# Side-chain changes in a minibinder against a human phosphatase

The target is isoform 2 of phospholysine phosphohistidine inorganic pyrophosphate phosphatase.

Target sequence: MAPWGKRLAGVRGVLLDISGVLYDSGAGGGTAIAGSVEAVARLKRSRLKVRFCTNESQKSRAELVGQLQRLGFDISEQEVTAPAPAACQILKEQGLRPYLLIHDGVRSEFDQIDTSNPNCVVIADAGESFSYQNMNNAFQVLMELEKPVLISLGKGRYYKETSGLMLDVGPYMKALEYACGIKAEVVGKPSPEFFKSALQAIGVEAHQAQ

Starting binder sequence: STMALGPNAVVIDGDDFVAMLARLAKKYKAEGIPVTEESNIDRTLEAVEELFVLAPAKPKKEEKRKAKRRGN

None of these binders has been made or tested; their structures and binding effects are all predicted.

## Design 1: L5T and V11I

Binder L5, in a loop, rests against target F195 and L199, while binder V11, in the strand, touches target L15 and F195. With L5T and V11I, the binder ends up binding far worse in the prediction.

I11 keeps the valine's partners, but T5 has no stable contact, and binder M3 leaves target F195. A small polar residue probably covers this hydrophobic patch poorly, although the two changes are not separated. The starting binder remains the current lead.

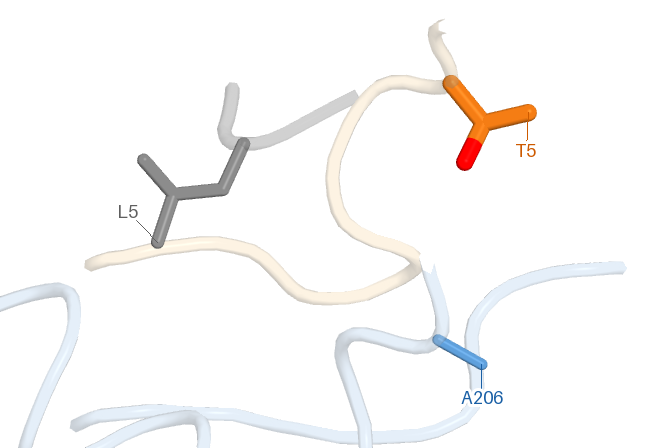
L5T near target A206, with the old binder laid onto the new pose; the old side chain is gray, the new one orange and target residues blue. These views use one predicted model apiece and draw its polar contacts as dashes; the text follows the consensus of the predictions, so the two can differ.

## Design 2: D42F

D42, in the binder's second helix, touches target M1. The computed verdict on D42F is strongly detrimental.

The variant cannot be placed reliably on the target, so there are no new contacts to explain the result. A large ring may fit poorly beside the target's N-terminus. The change is dropped.

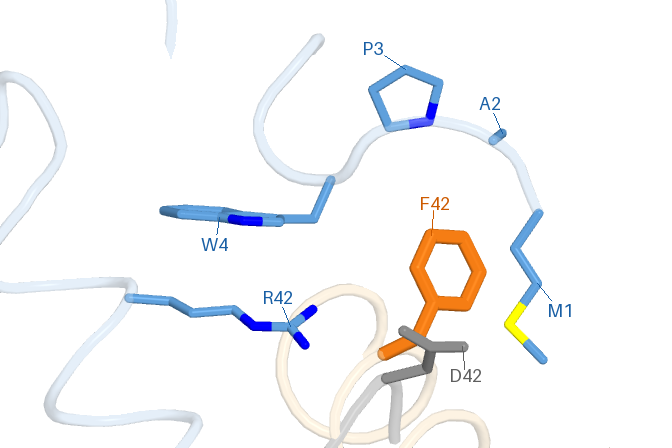
D42F laid onto the earlier pose, near target M1, W4 and R42.

## Design 3: D13N and R69V

Binder D13, in the loop after the strand, lies near the like charge of target D17. Binder R69, late in the second helix, forms a salt bridge with target D24. Predicted binding with D13N and R69V worsens sharply.

N13 only grazes target D17, V69 finds no lasting partner, and binder E49 and E50 lose their salt bridges to target R7. These losses may outweigh any relief of repulsion. Neither change is kept.

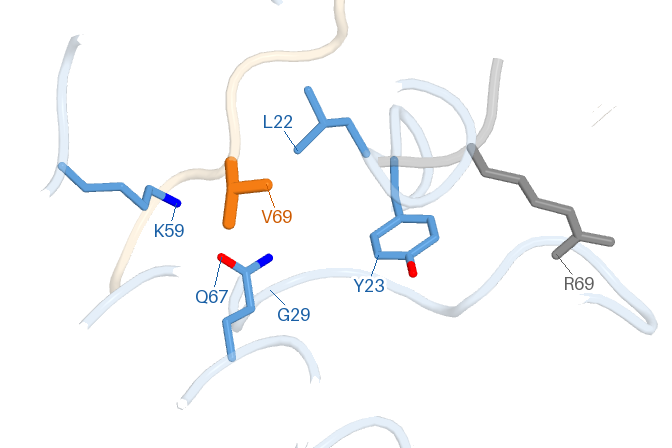
R69V, with the old binder laid onto the new pose, near target L22, Y23 and K59.

## Design 4: E50I and R69K

In the binder's second helix, E50 pairs with target R7 and R69 with target D24. Modelled affinity following E50I and R69K turns out much lower.

The binder shifts, leaving I50 just brushing target V11 and G13, and K69 just reaching target S19. Both salt bridges are gone, even though lysine keeps the positive charge. Either change could be responsible, and the current lead stands.

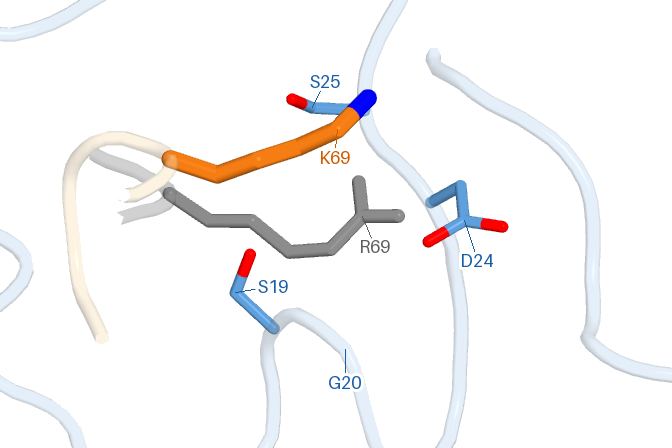
R69K with target S19, G20, D24 and S25.

## Design 5: I41Y and D42V

Binder I41, in the second helix, nestles among target G35, E38, A39 and R42, and its neighbor D42 touches target M1. The predicted consequence of I41Y and D42V is greatly weakened binding.

No dependable binding geometry emerges. Tyrosine may be too large for the isoleucine's place, but design 2 fares similarly with only D42 replaced, so losing the aspartate could be enough. Both changes are discarded.

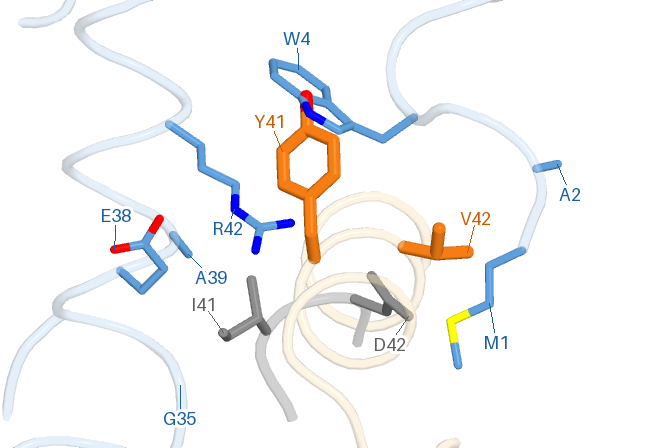
I41Y and D42V laid onto the earlier pose, near target M1, G35, E38, A39 and R42.

## Design 6: D13K and N72K

Binder D13 sits near target D17. The binder's last residue, N72, also touches D17 and hydrogen-bonds with target K189 and the backbone of S19. Bearing D13K and N72K, the binder is expected to bind the target less strongly.

The pose moves, with K13 only skimming target L16 and D17, and K72 skimming target Y159. Reversing the charge yields no salt bridge, and the lost terminal hydrogen bonds may contribute to the decline. The current lead is unchanged.

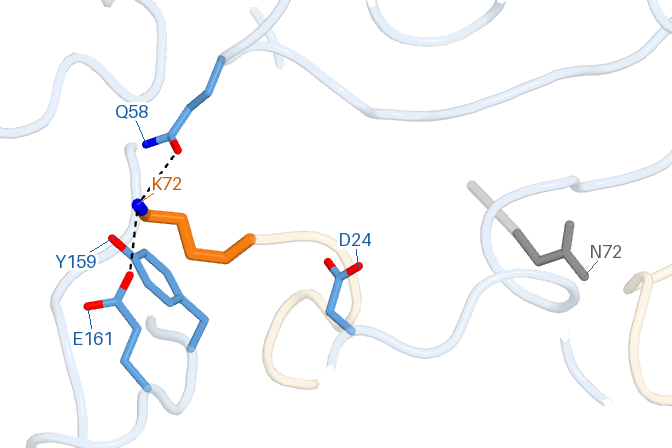
N72K, with the old binder laid onto the new pose, near target D24, Q58, Y159 and E161.

## Design 7: V11Y and P59W

Binder V11 lies in the strand against target L15 and F195, whereas binder P59, in the second helix, has no regular partner. With V11Y and P59W, the modelled binder ends up binding better.

Y11 keeps the hydrophobic contacts and also hydrogen-bonds to target D17 and K189, while W59 stays unengaged. Tyrosine plausibly suits this site because its ring covers nonpolar surface and its hydroxyl reaches the charged groups beyond, though its effect is not isolated. Both changes enter the current lead.

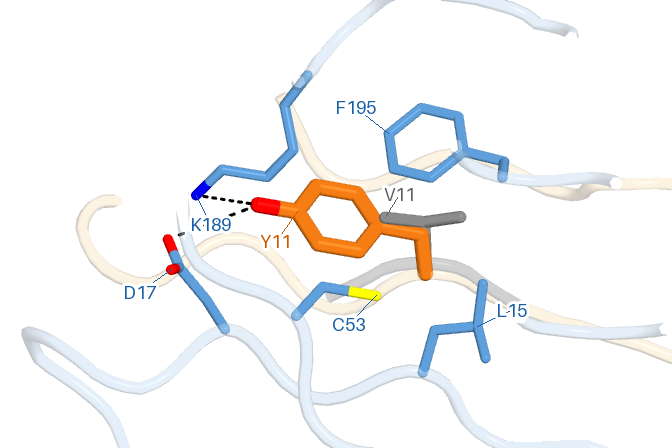
V11Y with target L15, D17, K189 and F195.

## Design 8: L5I

In the current lead, the binder's loop residue L5 touches target L15, F195 and L199. The prediction judges L5I inconsequential.

I5 meets the same residues, which suggests that this patch accepts either branching pattern in a hydrophobic side chain of this size. L5 is retained.

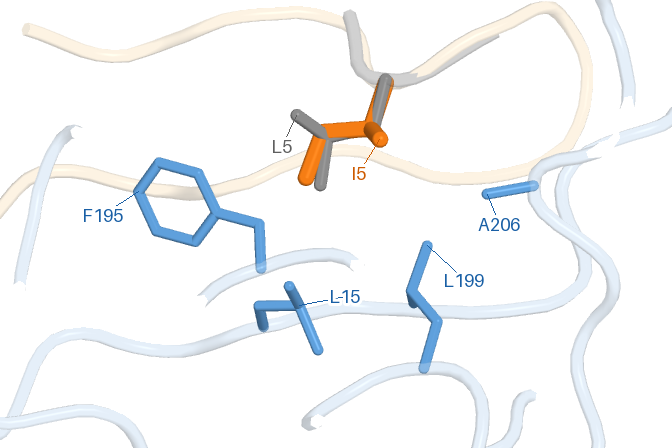
L5I with target L15, F195 and L199.

## Design 9: L45V

Binder L45 projects from the second helix onto target W4, A39 and L43. Computed binding with L45V worsens.

V45 still touches target W4 and A39 but no longer reaches L43, and binder I41 and V48 also lose contacts. Valine is probably too short to maintain the packing, and it is less favorable in a helix. The leucine stays.

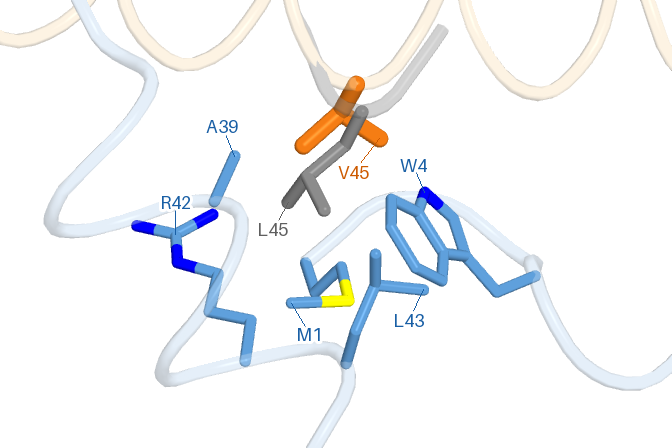
L45V with target W4, A39, R42 and L43.

## Design 10: T44W

Binder T44, in the second helix, touches target A39 and hydrogen-bonds to the backbone of target A34. Predicted affinity following T44W turns out higher.

W44 spreads across target V21, S36, A39, V40 and L43 and hydrogen-bonds to the V21 backbone. Binder L45 and V48 give up their contact with target L43. The indole appears to fill a largely nonpolar space that threonine cannot, while still offering a hydrogen bond donor. T44W joins the current lead.

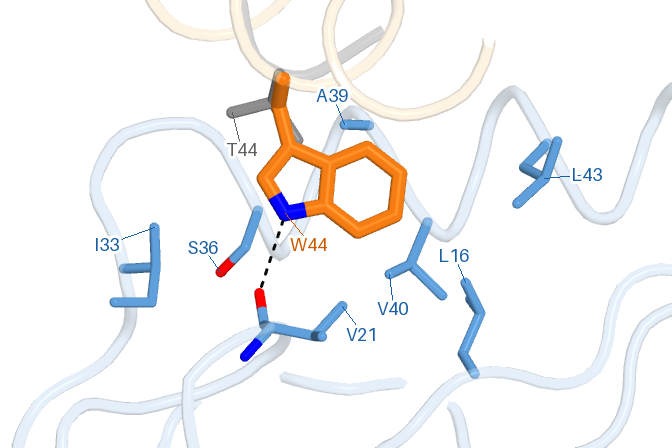
T44W with target V21, S36, A39, V40 and L43.

## Design 11: G14Y

G14 begins the binder's first helix, and its backbone hydrogen-bonds to target D17. Bearing G14Y, the binder is predicted to bind the target less strongly.

Y14 keeps that bond and leans on target D17 and G20, but binder V18 loses its own contact with G20. The ring may keep the helix from settling close to the target loop. Glycine is retained.

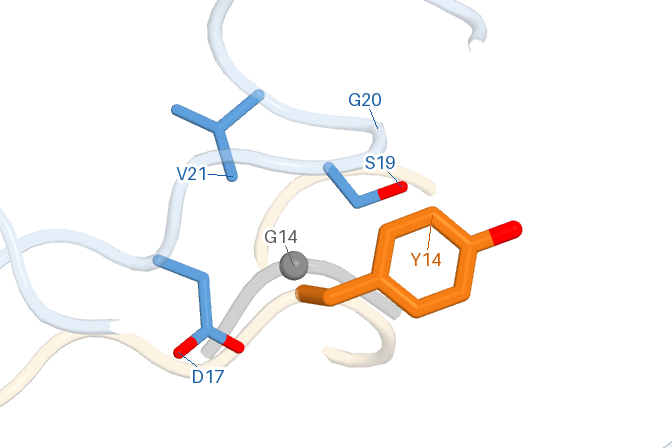
G14Y with target D17, S19, G20 and V21.

## Design 12: F17V and R70I

Binder F17, in the first helix, touches target V21. Binder R70, near the C-terminus, has no persistent contact in the current lead. The computed consequence of F17V and R70I is roughly preserved binding.

V17 still reaches target V21, and I70 remains free. A smaller hydrophobic side chain seems sufficient at position 17. With no clear gain, neither change is carried forward.

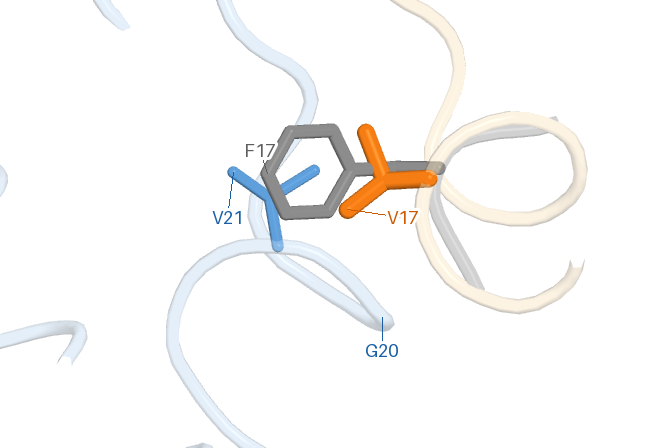
F17V with target G20 and V21.

## Design 13: E38A and E49R

In the second helix, binder E38 forms a salt bridge with target R42. Binder E49 pairs with target R7 and hydrogen-bonds to the backbone of target G5, K6 and R7. With E38A and E49R, the binder ends up binding about as well as before in the prediction.

A38 makes no lasting contact, while R49 and binder V48 settle against target W4. The lost polar interactions may be worth little in competition with water, or the new packing may compensate. Both glutamates stay in the current lead.

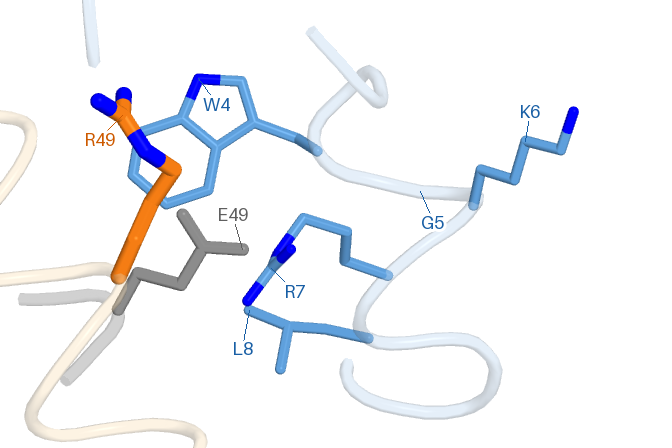
E49R with target W4, G5, K6, R7 and L8.

## Design 14: I12H and E38Y

Binder I12, in the strand, pairs its backbone with target L15 and D17 and lays its side chain on target L16. Binder E38 bridges to target R42. The modelled verdict on I12H with E38Y is severely detrimental.

No trustworthy pose is found. Since design 13 tolerates losing the E38 salt bridge, a polar histidine in the hydrophobic strand contact is a plausible cause, but tyrosine's bulk cannot be excluded. Both changes are dropped.

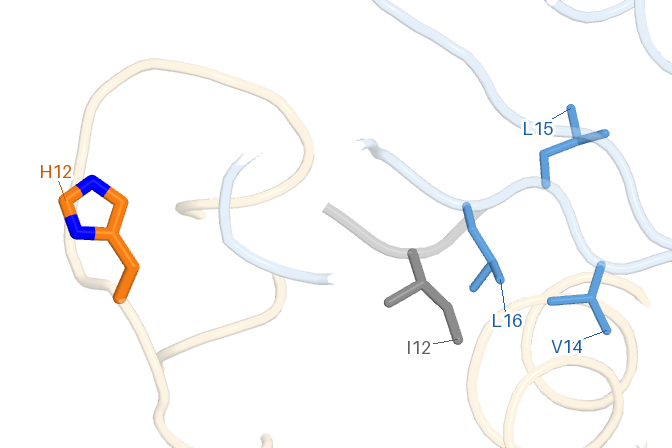
I12H laid onto the earlier pose, near target V14, L15 and L16.

## Design 15: V10L and N40Y

The binder's strand residue V10 pairs its backbone with target G13 and L15 and touches target V14. Binder N40, in the second helix, touches target A34. Predicted binding with V10L and N40Y holds about level.

L10 keeps the backbone bonds but leaves target V14, and Y40 stays on target A34. The strand pairing may matter more at position 10 than the exact side chain. The current lead stands.

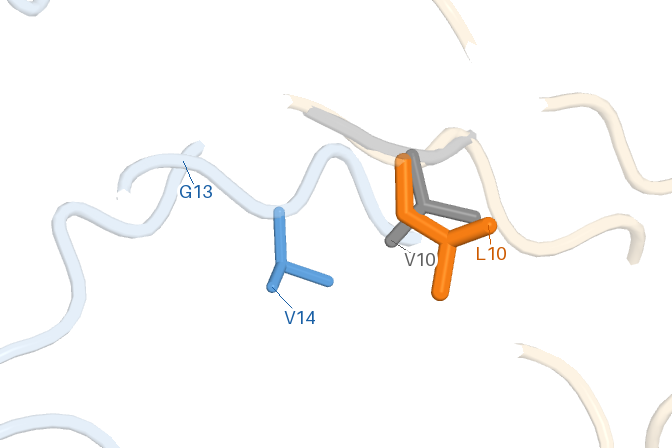
V10L with target G13 and V14.

## Design 16: N40Q and L45M

Along the second helix, binder N40 meets target A34, and binder L45 meets target W4 and A39. Computed affinity following N40Q and L45M turns out essentially unchanged.

Both new residues keep these partners, and M45 adds a backbone hydrogen bond to target W4. Methionine probably supplies the reach that valine lacks, although design 9 has no W44 alongside. Neither change is adopted.

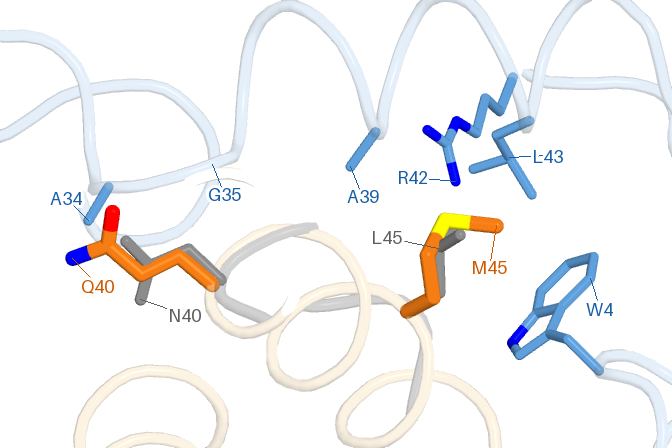
L45M and N40Q with target W4, A34 and A39.

## Design 17: F52I and P56I

Binder F52, in the second helix, lies against target L8 and V11. Binder P56, a turn further on, makes no consistent contact. The predicted consequence of F52I and P56I is strengthened binding.

I52 keeps those partners and adds target V14, and I56 reaches target V11. Binder Y28 and D42 pick up target M1, while binder E49 loses its salt bridge. Branched aliphatic side chains may fit this surface better, and removing proline may steady the helix, but the contributions are not separated. Both changes enter the current lead.

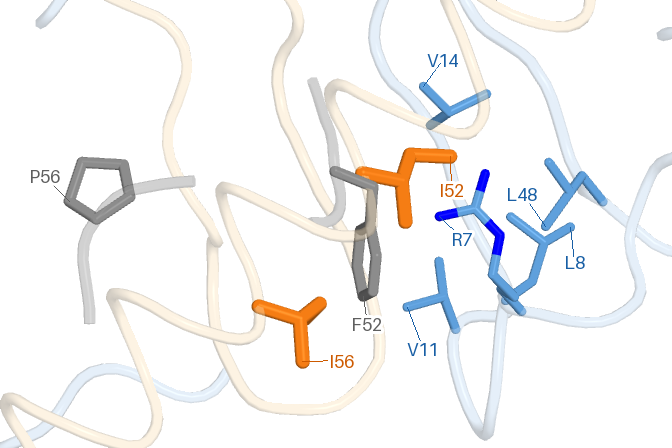
F52I and P56I with target L8, V11 and V14.

## Design 18: F17D and E38W

Binder F17, in the first helix, covers target V21, and binder E38, in the second, pairs with target R42. Bearing F17D and E38W, the binder is expected to bind the target far less strongly.

Binder D17 holds no contact, binder V18 leaves target G20, and W38 rests on target M1, which binder Y28 no longer touches. A carboxylate probably suits target V21 poorly, where phenylalanine and valine both serve. However, a large aromatic at position 38 also appears in design 14 and may share the blame. Neither change is kept.

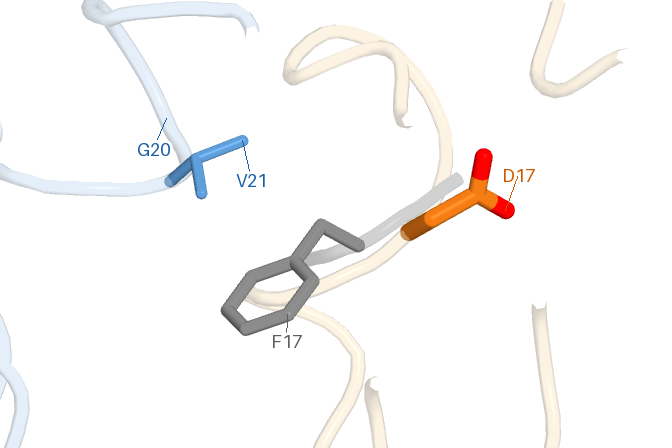
F17D with target G20 and V21.

## The final binder

Design 17 is the best overall. It carries V11Y, T44W, F52I, P56I and P59W, has a confidently modelled interface, and is predicted to bind far better than the starting binder.

Final sequence: STMALGPNAVYIDGDDFVAMLARLAKKYKAEGIPVTEESNIDRWLEAVEELIVLAIAKWKKEEKRKAKRRGN

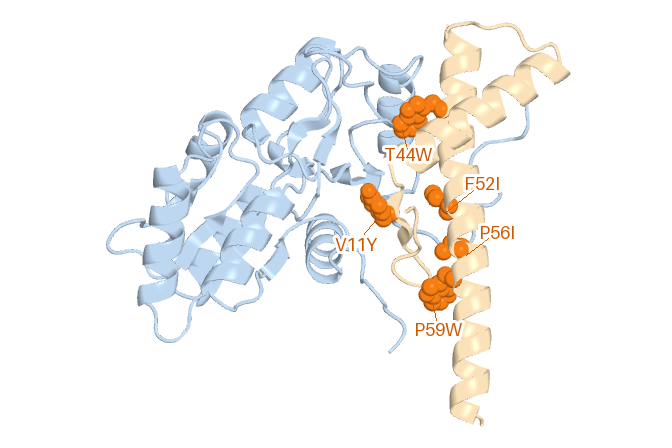
The whole final complex, with the target pale blue, the binder pale orange and the side chains that differ from the start as orange spheres.

## What this target wants from a binder

The predictions favor a binder whose residues 8 to 12 pair backbone to backbone with the target stretch from R12 to D17. Along this segment, they favor tyrosine at binder position 11, where it meets both hydrophobic and charged residues, and keeping isoleucine at 12. Nearby, leucine or isoleucine at binder position 5 covers target F195 and L199, glycine is preferred to tyrosine at 14, and a hydrophobic residue at 17 covers target V21.

The second helix supplies the other main surface. The clearest single predicted gain is tryptophan at binder position 44, between target V21 and the helix bearing A39 and L43. Leucine or methionine suits binder position 45, and isoleucines at 52 and 56 together suit target L8, V11 and V14. Binder I41 and D42 are best left in place, whereas positions 10 and 40 accept the alternatives tried, and the salt bridges of binder E38 and E49 appear dispensable.

The predictions argue against a hydrophobic replacement for binder D42, a shorter side chain at 45 and bulk at 14. With less certainty, because the changes come in pairs, they also disfavor polar residues at binder positions 5, 12 and 17, large aromatics at 38 and 41, and the replacements tried for D13, E50, R69 and N72.